Biochemist: The site on this sensory transduction regulator from the TACK group mixes greasy strand side chains with acidic and basic ones. How does a nanobody cover the first kind without stranding the second away from water?

The target: MGLDEVEEILEEEGIDYRRVERAVITSFREGEVSYMLVILSDEEMTFIVGKTEPPLLADEELAKELLEENFKMNFASYQLGEDGEVLVTSFVRNKCIKQSFRRNFYATLSFLRKLGERIAS

The starting nanobody: EVQLQESGGGLVQAGGSLRLSCAASGSISSFAAMGWYRQAPGKQREVVAVIYFNGFIDYVDSVKGRFTISRDNAKNTVYLQMNSLKPEDTAVYYCNVVDLSRGGTQEWGKGTLVTVSS

The two are predicted to dock like this:
């Protein structure tokens, strides 16, 4: 249900994606870094989760820095995944996908690009 | 190109357990999803379990509570622990990955046979 609307929006944006069971998956390659996004829905919420390739692994100091950066962020936040990998996460209500998904998707991608600057520098 | 090698299949009595492994030839950090599918004789291949890069897991209803998917990123390996096996679980089990470094292509293993006797 929610993912059908996500797919429609991605098609309107000209973004290639793949549907795998209950997820929509897309990626962007920009130089040496790729940004990988998984979009997942349950009955009420749609989640946008992104990572970089190569992964950015946070030690304790970087994790604290990213947590402090969350205070300044809108529509997305940094999180730690398995083994200390840095993720960027956002969500929208399924009832609000038409109004809010683009904003949250591009916010997620924007913060992923900021992580990419750390890898590329 | 990613190479996938399944192991752990075999013959087991109903109620028994098996653990399947799938080793990838390279780093799994580029995989959006890794999972297990199965194909019984005369049937279409169906999903069993999928784990996404963020740790979210999806199971087909018929295996919930009996099967557990997991991964070990350091070993580039995904596992399927199969408990309380039933004759209806008899199938060839295939490892599958979605590799975003190759444009989101799916890669398949050769499969491993699981036979559950009654």
């Amino acid at each position: 249900m929610g993912l059908d609307e996500v797919e429609e929006i991605l098609e309107e944006e000209g973004i290639d994606y793949r549907r795998v069971e209950r997820a929509v998956i897309t990626s962007f390659r920009e130089g040496e870094v790729s940004y990988m996004l998984v979009i997942l829905s349950d009955e009420e919420m749609t989640f946008i989760v992104g990572k970089t390739e190569p992964p950015l692994l946070a030690d304790e100091e970087l994790a604290k820095e990213l947590l402090e950066e969350n205070f300044k962020m809108n529509f997305a936040s940094y999180q730690l995944g398995e083994d200390g990998e840095v993720l960027v996460t956002s969500f929208v209500r399924n009832k609000c996908i038409k109004q809010s998904f683009r904003r949250n998707f591009y916010a997620t991608l924007s913060f992923l690009r900021k992580l990419g600057e750390r890898i590329a520098s | 190109e990613v190479q996938l090698q399944e192991s752990g299949g075999g013959l087991v009595q109903a109620g028994g357990s098996l653990r399947l492994s799938c080793a990838a030839s390279g780093s799994i950090s580029s995989f959006a999803a890794m999972g297990w599918y199965r194909q019984a004789p005369g049937k279409q291949r169906e999903v069993v379990a999928v784990i996404y890069f963020n740790g979210f897991i999806d199971y087909v209803d018929s295996v919930k509570g009996r099967f557990t998917i997991s991964r070990d990123n350091a070993k580039n390996t995904v596992y399927l622990q199969m408990n309380s096996l039933k004759p209806e679980d008899t199938a060839v089990y295939y490892c599958n990955v979605v590799d975003l470094s190759r444009g989101g292509t799916q890669e398949w293993g050769k499969g491993t046979l699981v036979t559950v006797s009654s």

Structural biologist: We can compare each round of edits with the template, the best design so far. All structures and binding effects here are computed, and would need confirming by experiment. Numbering runs sequentially along each chain, not by an antibody scheme.

Biochemist: If we swap in S29K+Y52S+Q106I, in CDR1, CDR2 and CDR3 respectively, does the binder hold on any differently?

Structural biologist: Yes, its predicted hold weakens. In the template, Ser29 hydrogen-bonds to target Lys51 and Glu53, while Tyr52 bonds to the target's Val20 backbone and rests against Ala23 and Leu40. Gln106 only grazes the target. The variant has no reliable placement; losing the tyrosine ring may matter, but no edit is isolated.

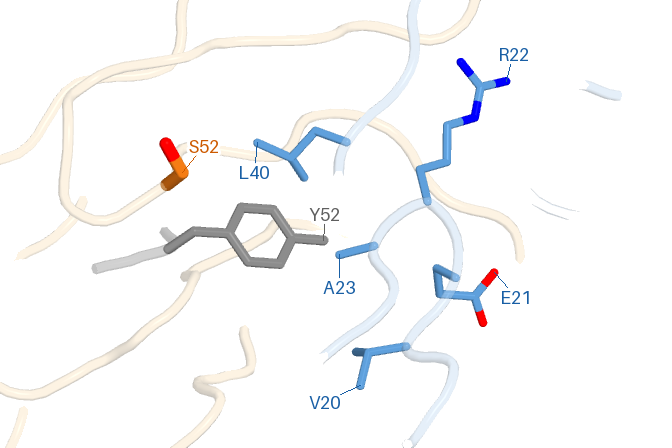
Y52S near target Val20, Ala23 and Leu40, with the old side chain gray, the new one orange and target residues blue. Here and below, any dashes link polar atoms that lie close in one sampled model; the discussion ignores those that don't recur across predictions.

Biochemist: Is binding worse or better with S29R+F56R+V98R?

Structural biologist: Better, by prediction, and this becomes the template. Arg29 forms salt bridges with target Asp83 and Glu85. In CDR2, Arg56 lies against target Leu40 as the phenylalanine does. In CDR3, Arg98 trades target Ile25 for Val20, near the like charge of Arg18. Binder Asp58 loses its bridge to target Arg22. This round alone cannot apportion credit.

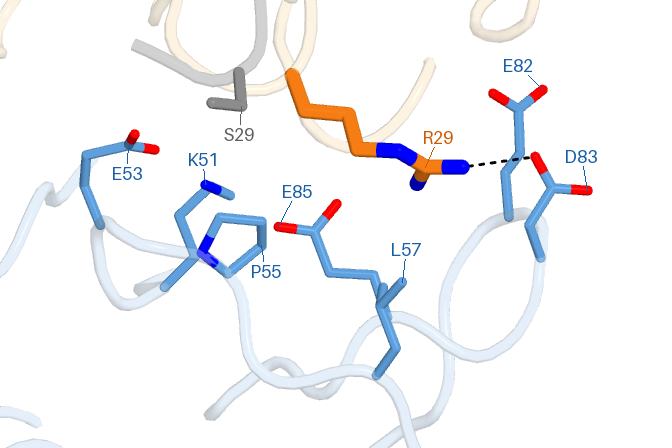
S29R with target Lys51, Glu53, Asp83 and Glu85.

Biochemist: Does A33Y, in CDR1, represent an improvement?

Structural biologist: No, a predicted regression. Ala33 just brushes target Val20, and with tyrosine the binder cannot be placed with confidence. The larger ring may lack room in this template.

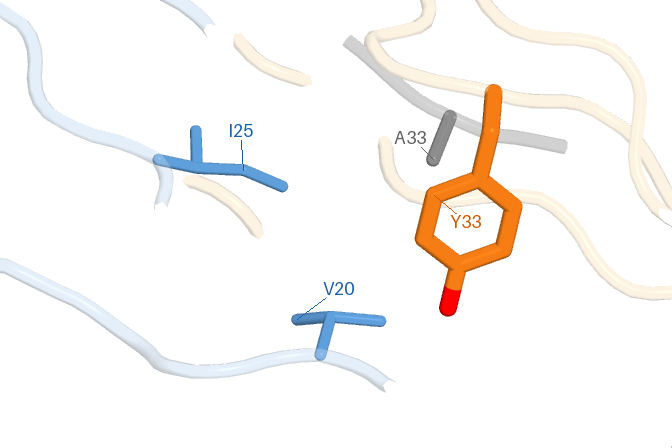
A33Y with target Val20 and Ile25.

Biochemist: If we revert with R29S+R98V, does the hold change?

Structural biologist: Not really; it is predicted to be about the same, so the template stays. Ser29 gives up the salt bridges but recovers target Glu53 and Pro55, and Val98 touches target Val20 and Ile25 without a charge conflict. Only F56R now separates this variant from the start, which suggests it carries the earlier gain, though its contacts don't show why.

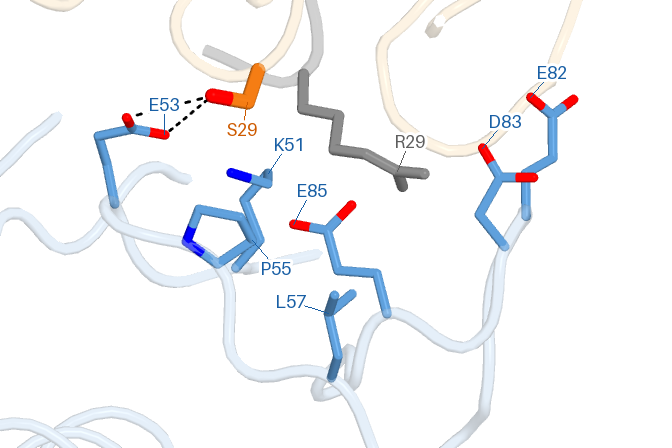
R29S with target Glu53, Pro55, Asp83 and Glu85.

Biochemist: Is binding worse or better with G104V, in CDR3?

Structural biologist: Worse, as modelled. Gly104 skims target Arg18, whereas valine finds no lasting partner, and binder Phe53 loses target Leu87. Here the added bulk seems to buy nothing.

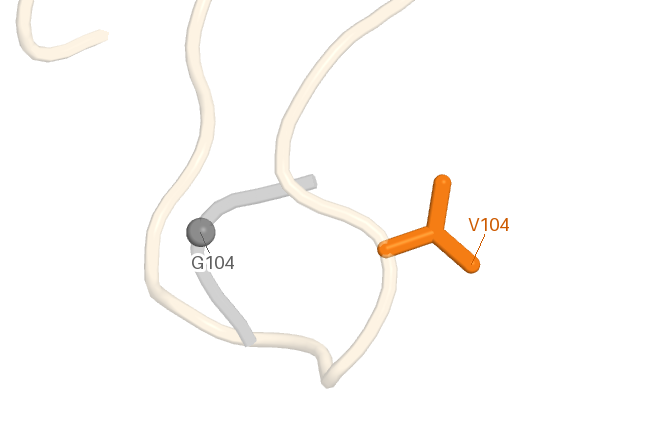
G104V, with the old binder laid onto the new pose and no target residue close enough to draw.

Biochemist: Does A33Y+F53I improve binding?

Structural biologist: Yes, a large predicted improvement, and it is carried forward. In CDR2, Phe53 spreads across target Met36, Val38, Val49, Gly50, Lys51 and Leu87; Ile53 keeps only Val38 and Val49. The binder shifts, and Tyr33 lies against target Val20, Arg22 and Ala23, hydrogen-bonding to the Arg22 backbone. Binder Val50 and Tyr52 also gain that arginine. Since A33Y alone does worse, the smaller residue at 53 probably permits a pose that accommodates the tyrosine, although F53I is not tested alone.

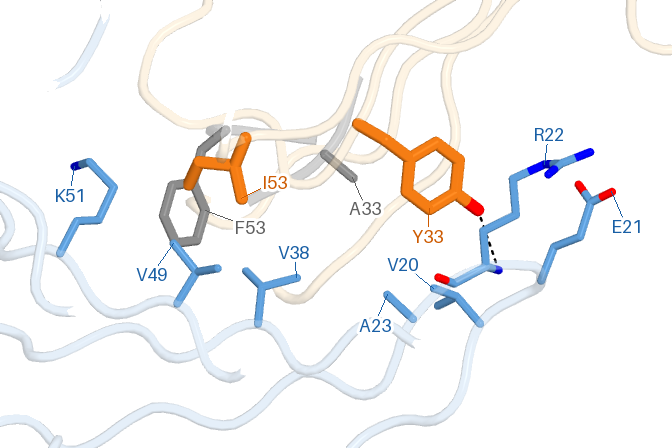
A33Y+F53I with target Val20, Arg22, Ala23, Val38 and Val49.

Biochemist: With G104F+T105E in CDR3, does the binder hold on differently?

Structural biologist: Yes, it is predicted to lose much of its hold. Both original residues make only glancing contact. Phe104 reaches target Arg18, Thr26 and Ser27, while Glu105 engages nothing steadily. The binder moves and Tyr33 loses target Arg22, apparently a poor trade.

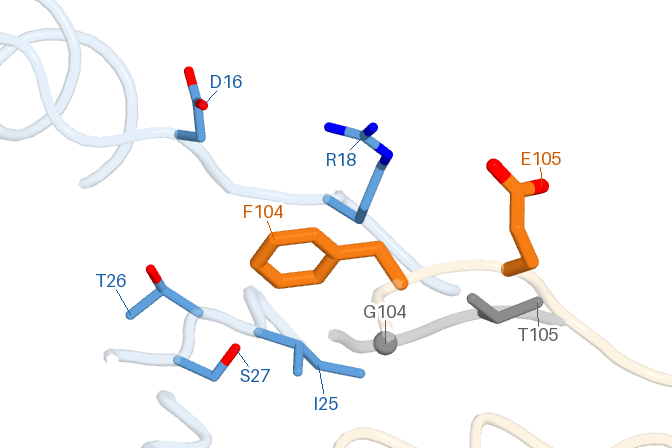
G104F+T105E with target Arg18, Thr26 and Ser27, the old binder laid onto the new pose.

Biochemist: Worse or better with N54A+L100V?

Structural biologist: Far worse, by prediction. Asn54 in CDR2 touches target Val49, and Leu100 in CDR3 covers target Ile25, Met36 and Val38. Shorter side chains may leave this greasy surface poorly covered, but there is no trustworthy pose to check.

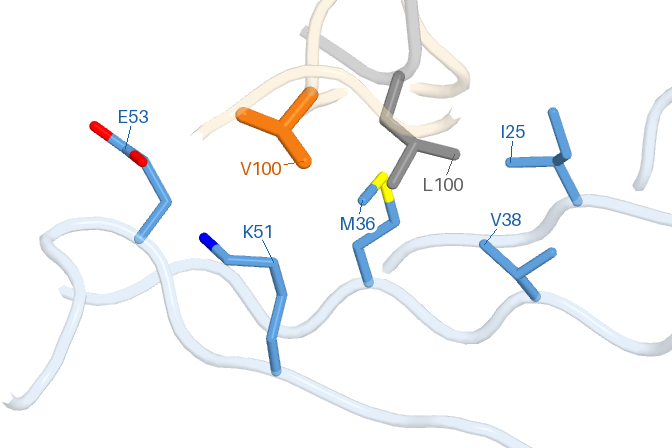
L100V with target Ile25, Met36 and Val38.

Biochemist: Is G104V an improvement on the present template?

Structural biologist: No, a large computed regression. Valine now reaches target Ile25 and Met36, but binder Ala32, Tyr33 and Tyr52 lose their packing against target Val38, Ala23 and Arg22 respectively. The local gain seems to unsettle the other loops.

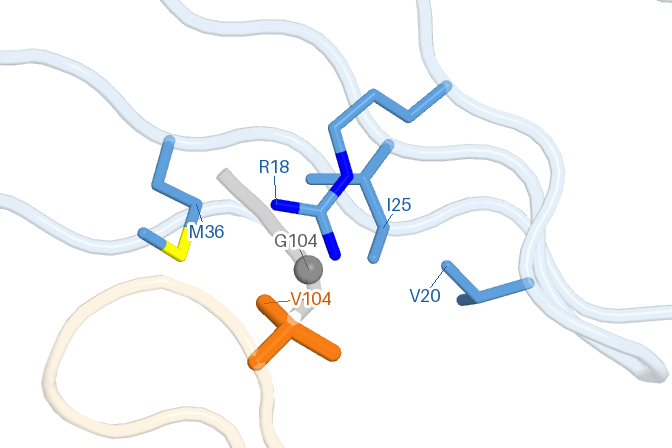
G104V with target Arg18, Val20, Ile25 and Met36.

Biochemist: If we swap in Q106E, does the hold change?

Structural biologist: Yes, it is expected to hold better, and Glu106 joins the template. Gln106 has no stable partner; the glutamate sits near the like charge of target Glu21, and binder Asp58 loses a bridge to target Arg22 that the preceding template has. These contacts don't explain the gain.

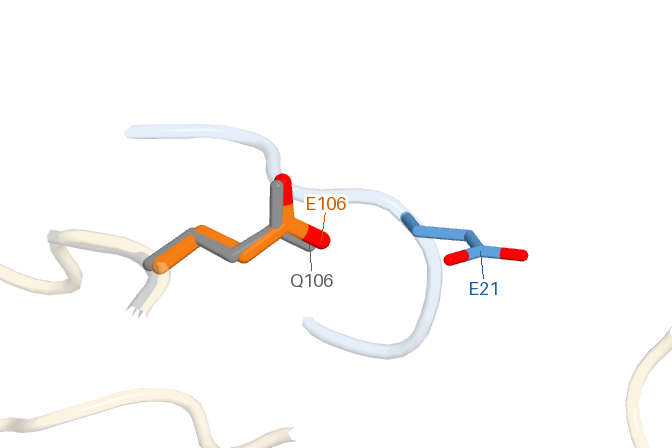
Q106E with target Glu21.

Biochemist: Is binding worse or better with Y33Q?

Structural biologist: Far worse in the prediction, with no dependable pose. Glutamine can hydrogen-bond, but presumably cannot replace the broad ring lying across target Val20, Arg22 and Ala23.

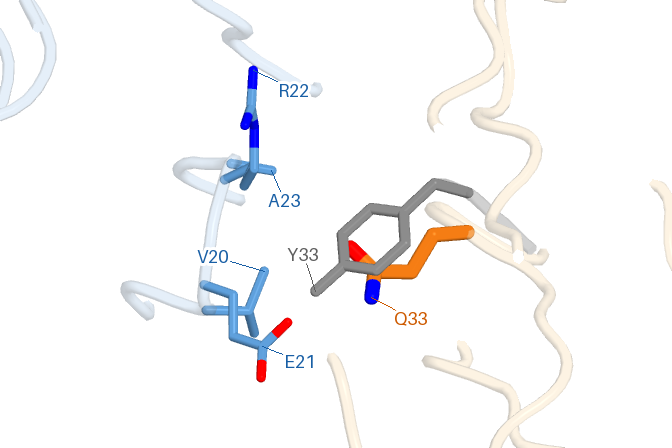
Y33Q with target Val20, Glu21, Arg22 and Ala23.

Biochemist: Does Y33Q+N54K+G104W represent an improvement?

Structural biologist: No, a large predicted regression, and the binder's placement is uncertain. It removes the same ring while adding charge by target Val49 and bulk by target Arg18. Y33Q is very costly alone, so we learn little about its companions.

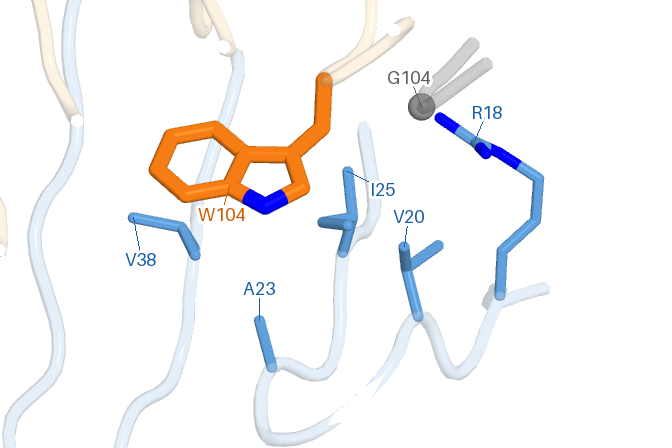
G104W with target Arg18, Val20 and Ile25.

Biochemist: Does the binder hold on any differently with Y52L?

Structural biologist: Yes, its modelled hold falls sharply. Tyr52 both leans on and hydrogen-bonds to target Arg22, besides touching Leu40. Leucine keeps only Leu40, and binder Tyr33 slips off target Ala23. Greasiness alone appears insufficient beside an arginine, whose flat, charged end suits a polar aromatic partner.

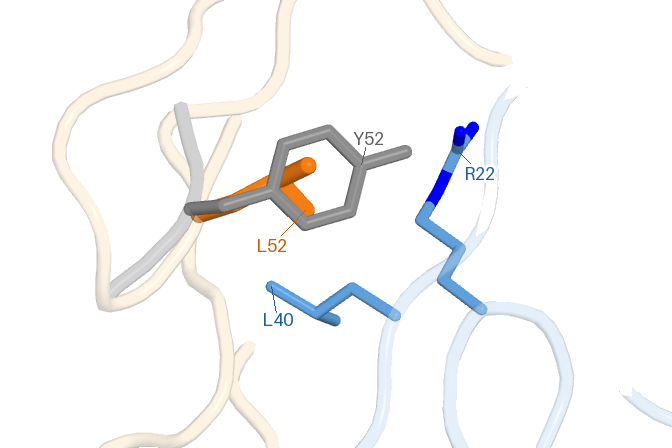
Y52L with target Arg22 and Leu40.

Biochemist: Worse or better with R29S+Y52L+R56F?

Structural biologist: Far worse, as computed. The edits remove the side chains behind Arg29's bridge to target Asp83, Tyr52's bond to target Arg22 and Arg56's contact with target Phe47. No convincing pose emerges, and Y52L alone could account for the drop.

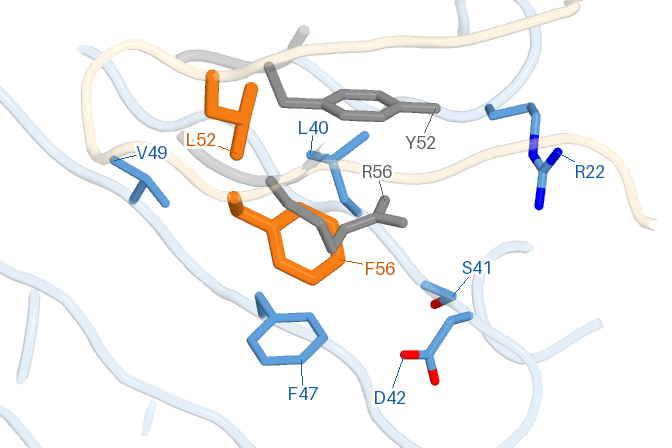
Y52L+R56F with target Arg22, Leu40, Asp42 and Phe47.

Biochemist: Does Y52D+N54R+R56Q, all in CDR2, improve binding?

Structural biologist: No, predicted binding regresses greatly. Arg54 extends from target Val49 onto Leu40 and Phe47, but Asp52 loses target Arg22 despite its opposite charge, and Gln56 has no steady partner. The missing tyrosine is again a plausible cause.

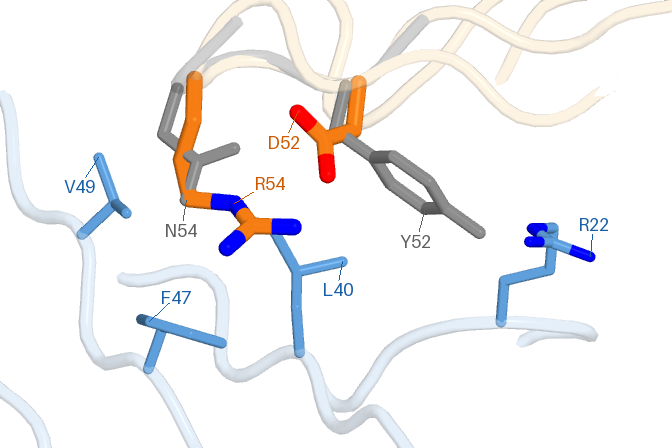
Y52D+N54R with target Arg22, Leu40, Phe47 and Val49.

Biochemist: If we put R98I+L100P+S101R into CDR3, does the hold change?

Structural biologist: Yes, it is predicted to be much weaker. Ile98 meets target Ile25 and Arg101 reaches target Glu53, but Pro100 keeps only Met36 of leucine's target partners. The binder shifts and Tyr33 lets go of target Arg22. Proline's rigid backbone might redirect the loop, though it isn't isolated.

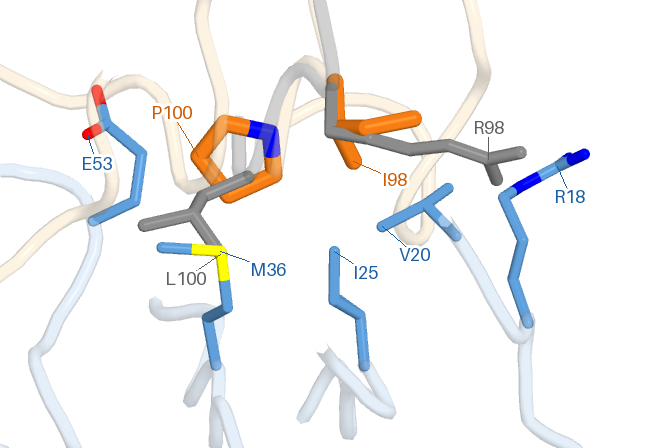
R98I+L100P with target Val20, Ile25 and Met36, the old binder laid onto the new pose.

Biochemist: Is binding worse or better with Y33L?

Structural biologist: Far worse, by prediction. Leucine retains target Val20 but loses Arg22, Ala23 and the backbone hydrogen bond. Taken with the glutamine result, this suggests the position needs both ring and hydroxyl.

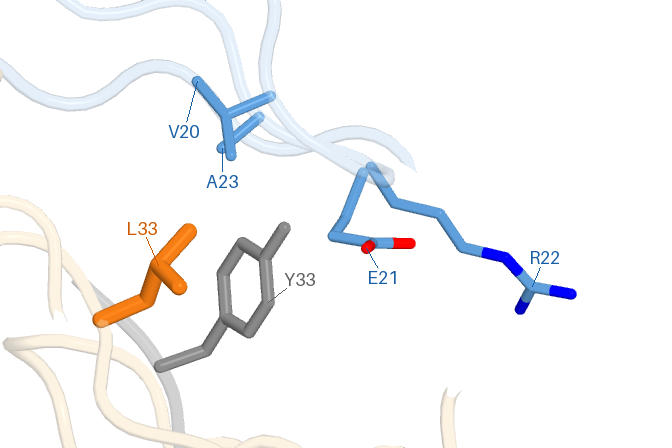
Y33L with target Val20, Arg22 and Ala23.

Biochemist: Does D58S+R98V+G104V represent an improvement?

Structural biologist: Yes, a predicted improvement, and it becomes the template. In CDR2, Asp58 only grazes target Arg22, and serine makes no lasting contact. Val98 keeps target Val20 while removing a positive charge beside target Arg18. Val104 nestles against that arginine and target Ile25, with a backbone hydrogen bond to Arg18. G104V alone does worse in both earlier settings, so removing Arg98 may make room for it, but no single edit can take the credit.

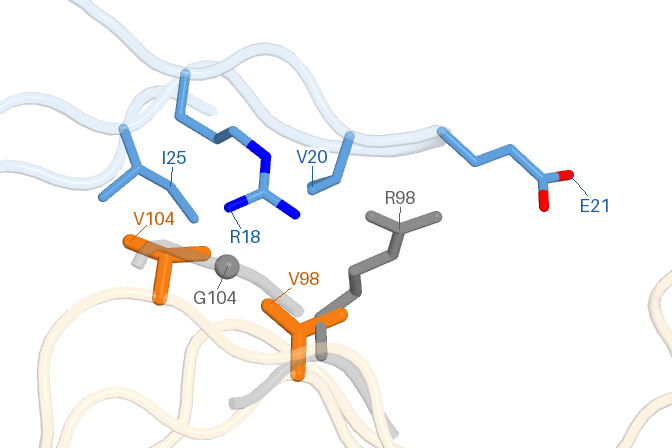
R98V+G104V with target Arg18, Val20 and Ile25.

Biochemist: Which design comes out best overall?

Structural biologist: That one, carrying S29R+A33Y+F53I+F56R+D58S+G104V+Q106E. It is predicted to bind far better than the start, with a confidently modelled interface.

Its sequence: EVQLQESGGGLVQAGGSLRLSCAASGSIRSFAYMGWYRQAPGKQREVVAVIYINGRISYVDSVKGRFTISRDNAKNTVYLQMNSLKPEDTAVYYCNVVDLSRGVTEEWGKGTLVTVSS

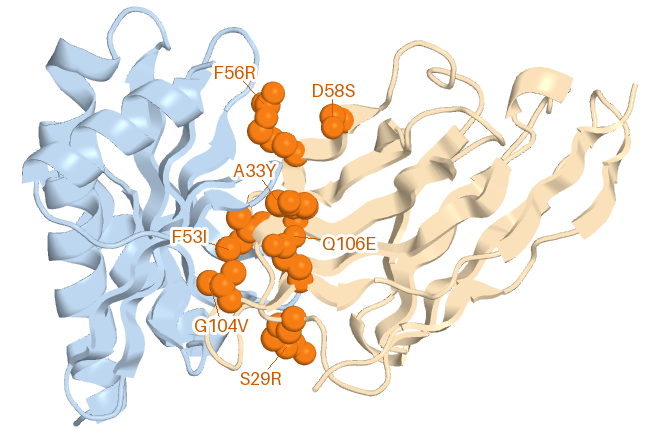
The whole final complex, with the target pale blue, the binder pale orange and side chains that differ from the start as orange spheres.

Biochemist: So what does this target want from a binder?

Structural biologist: Most clearly, the predictions favor tyrosines at binder positions 33 and 52, around target Arg22. Tyr33 also covers target Val20 and Ala23 and bonds to the nearby backbone, and it is favored alongside the compact Ile53 but not Phe53. For the greasy strands, they favor aliphatic side chains: Ile53 on target Val38 and Val49, Val98 on target Val20, and Leu100 on target Ile25 and Met36.

Around these, the best model pairs opposite charges: binder Arg29, Arg56, framework Arg71 and Glu106 with target Asp83, Asp42, Glu82 and Arg18 respectively. Of these, the rounds best support Arg56 and Glu106, although their bridges are not evident when those edits first enter.

The predictions argue against replacing either tyrosine with a merely greasy or merely polar residue and, less directly, against shortening Leu100. Valine at 104 is favored only in the design that also has Val98, Ser58 and Glu106. Above all, they disfavor new contacts that come at the price of the tyrosines' fit around target Arg22.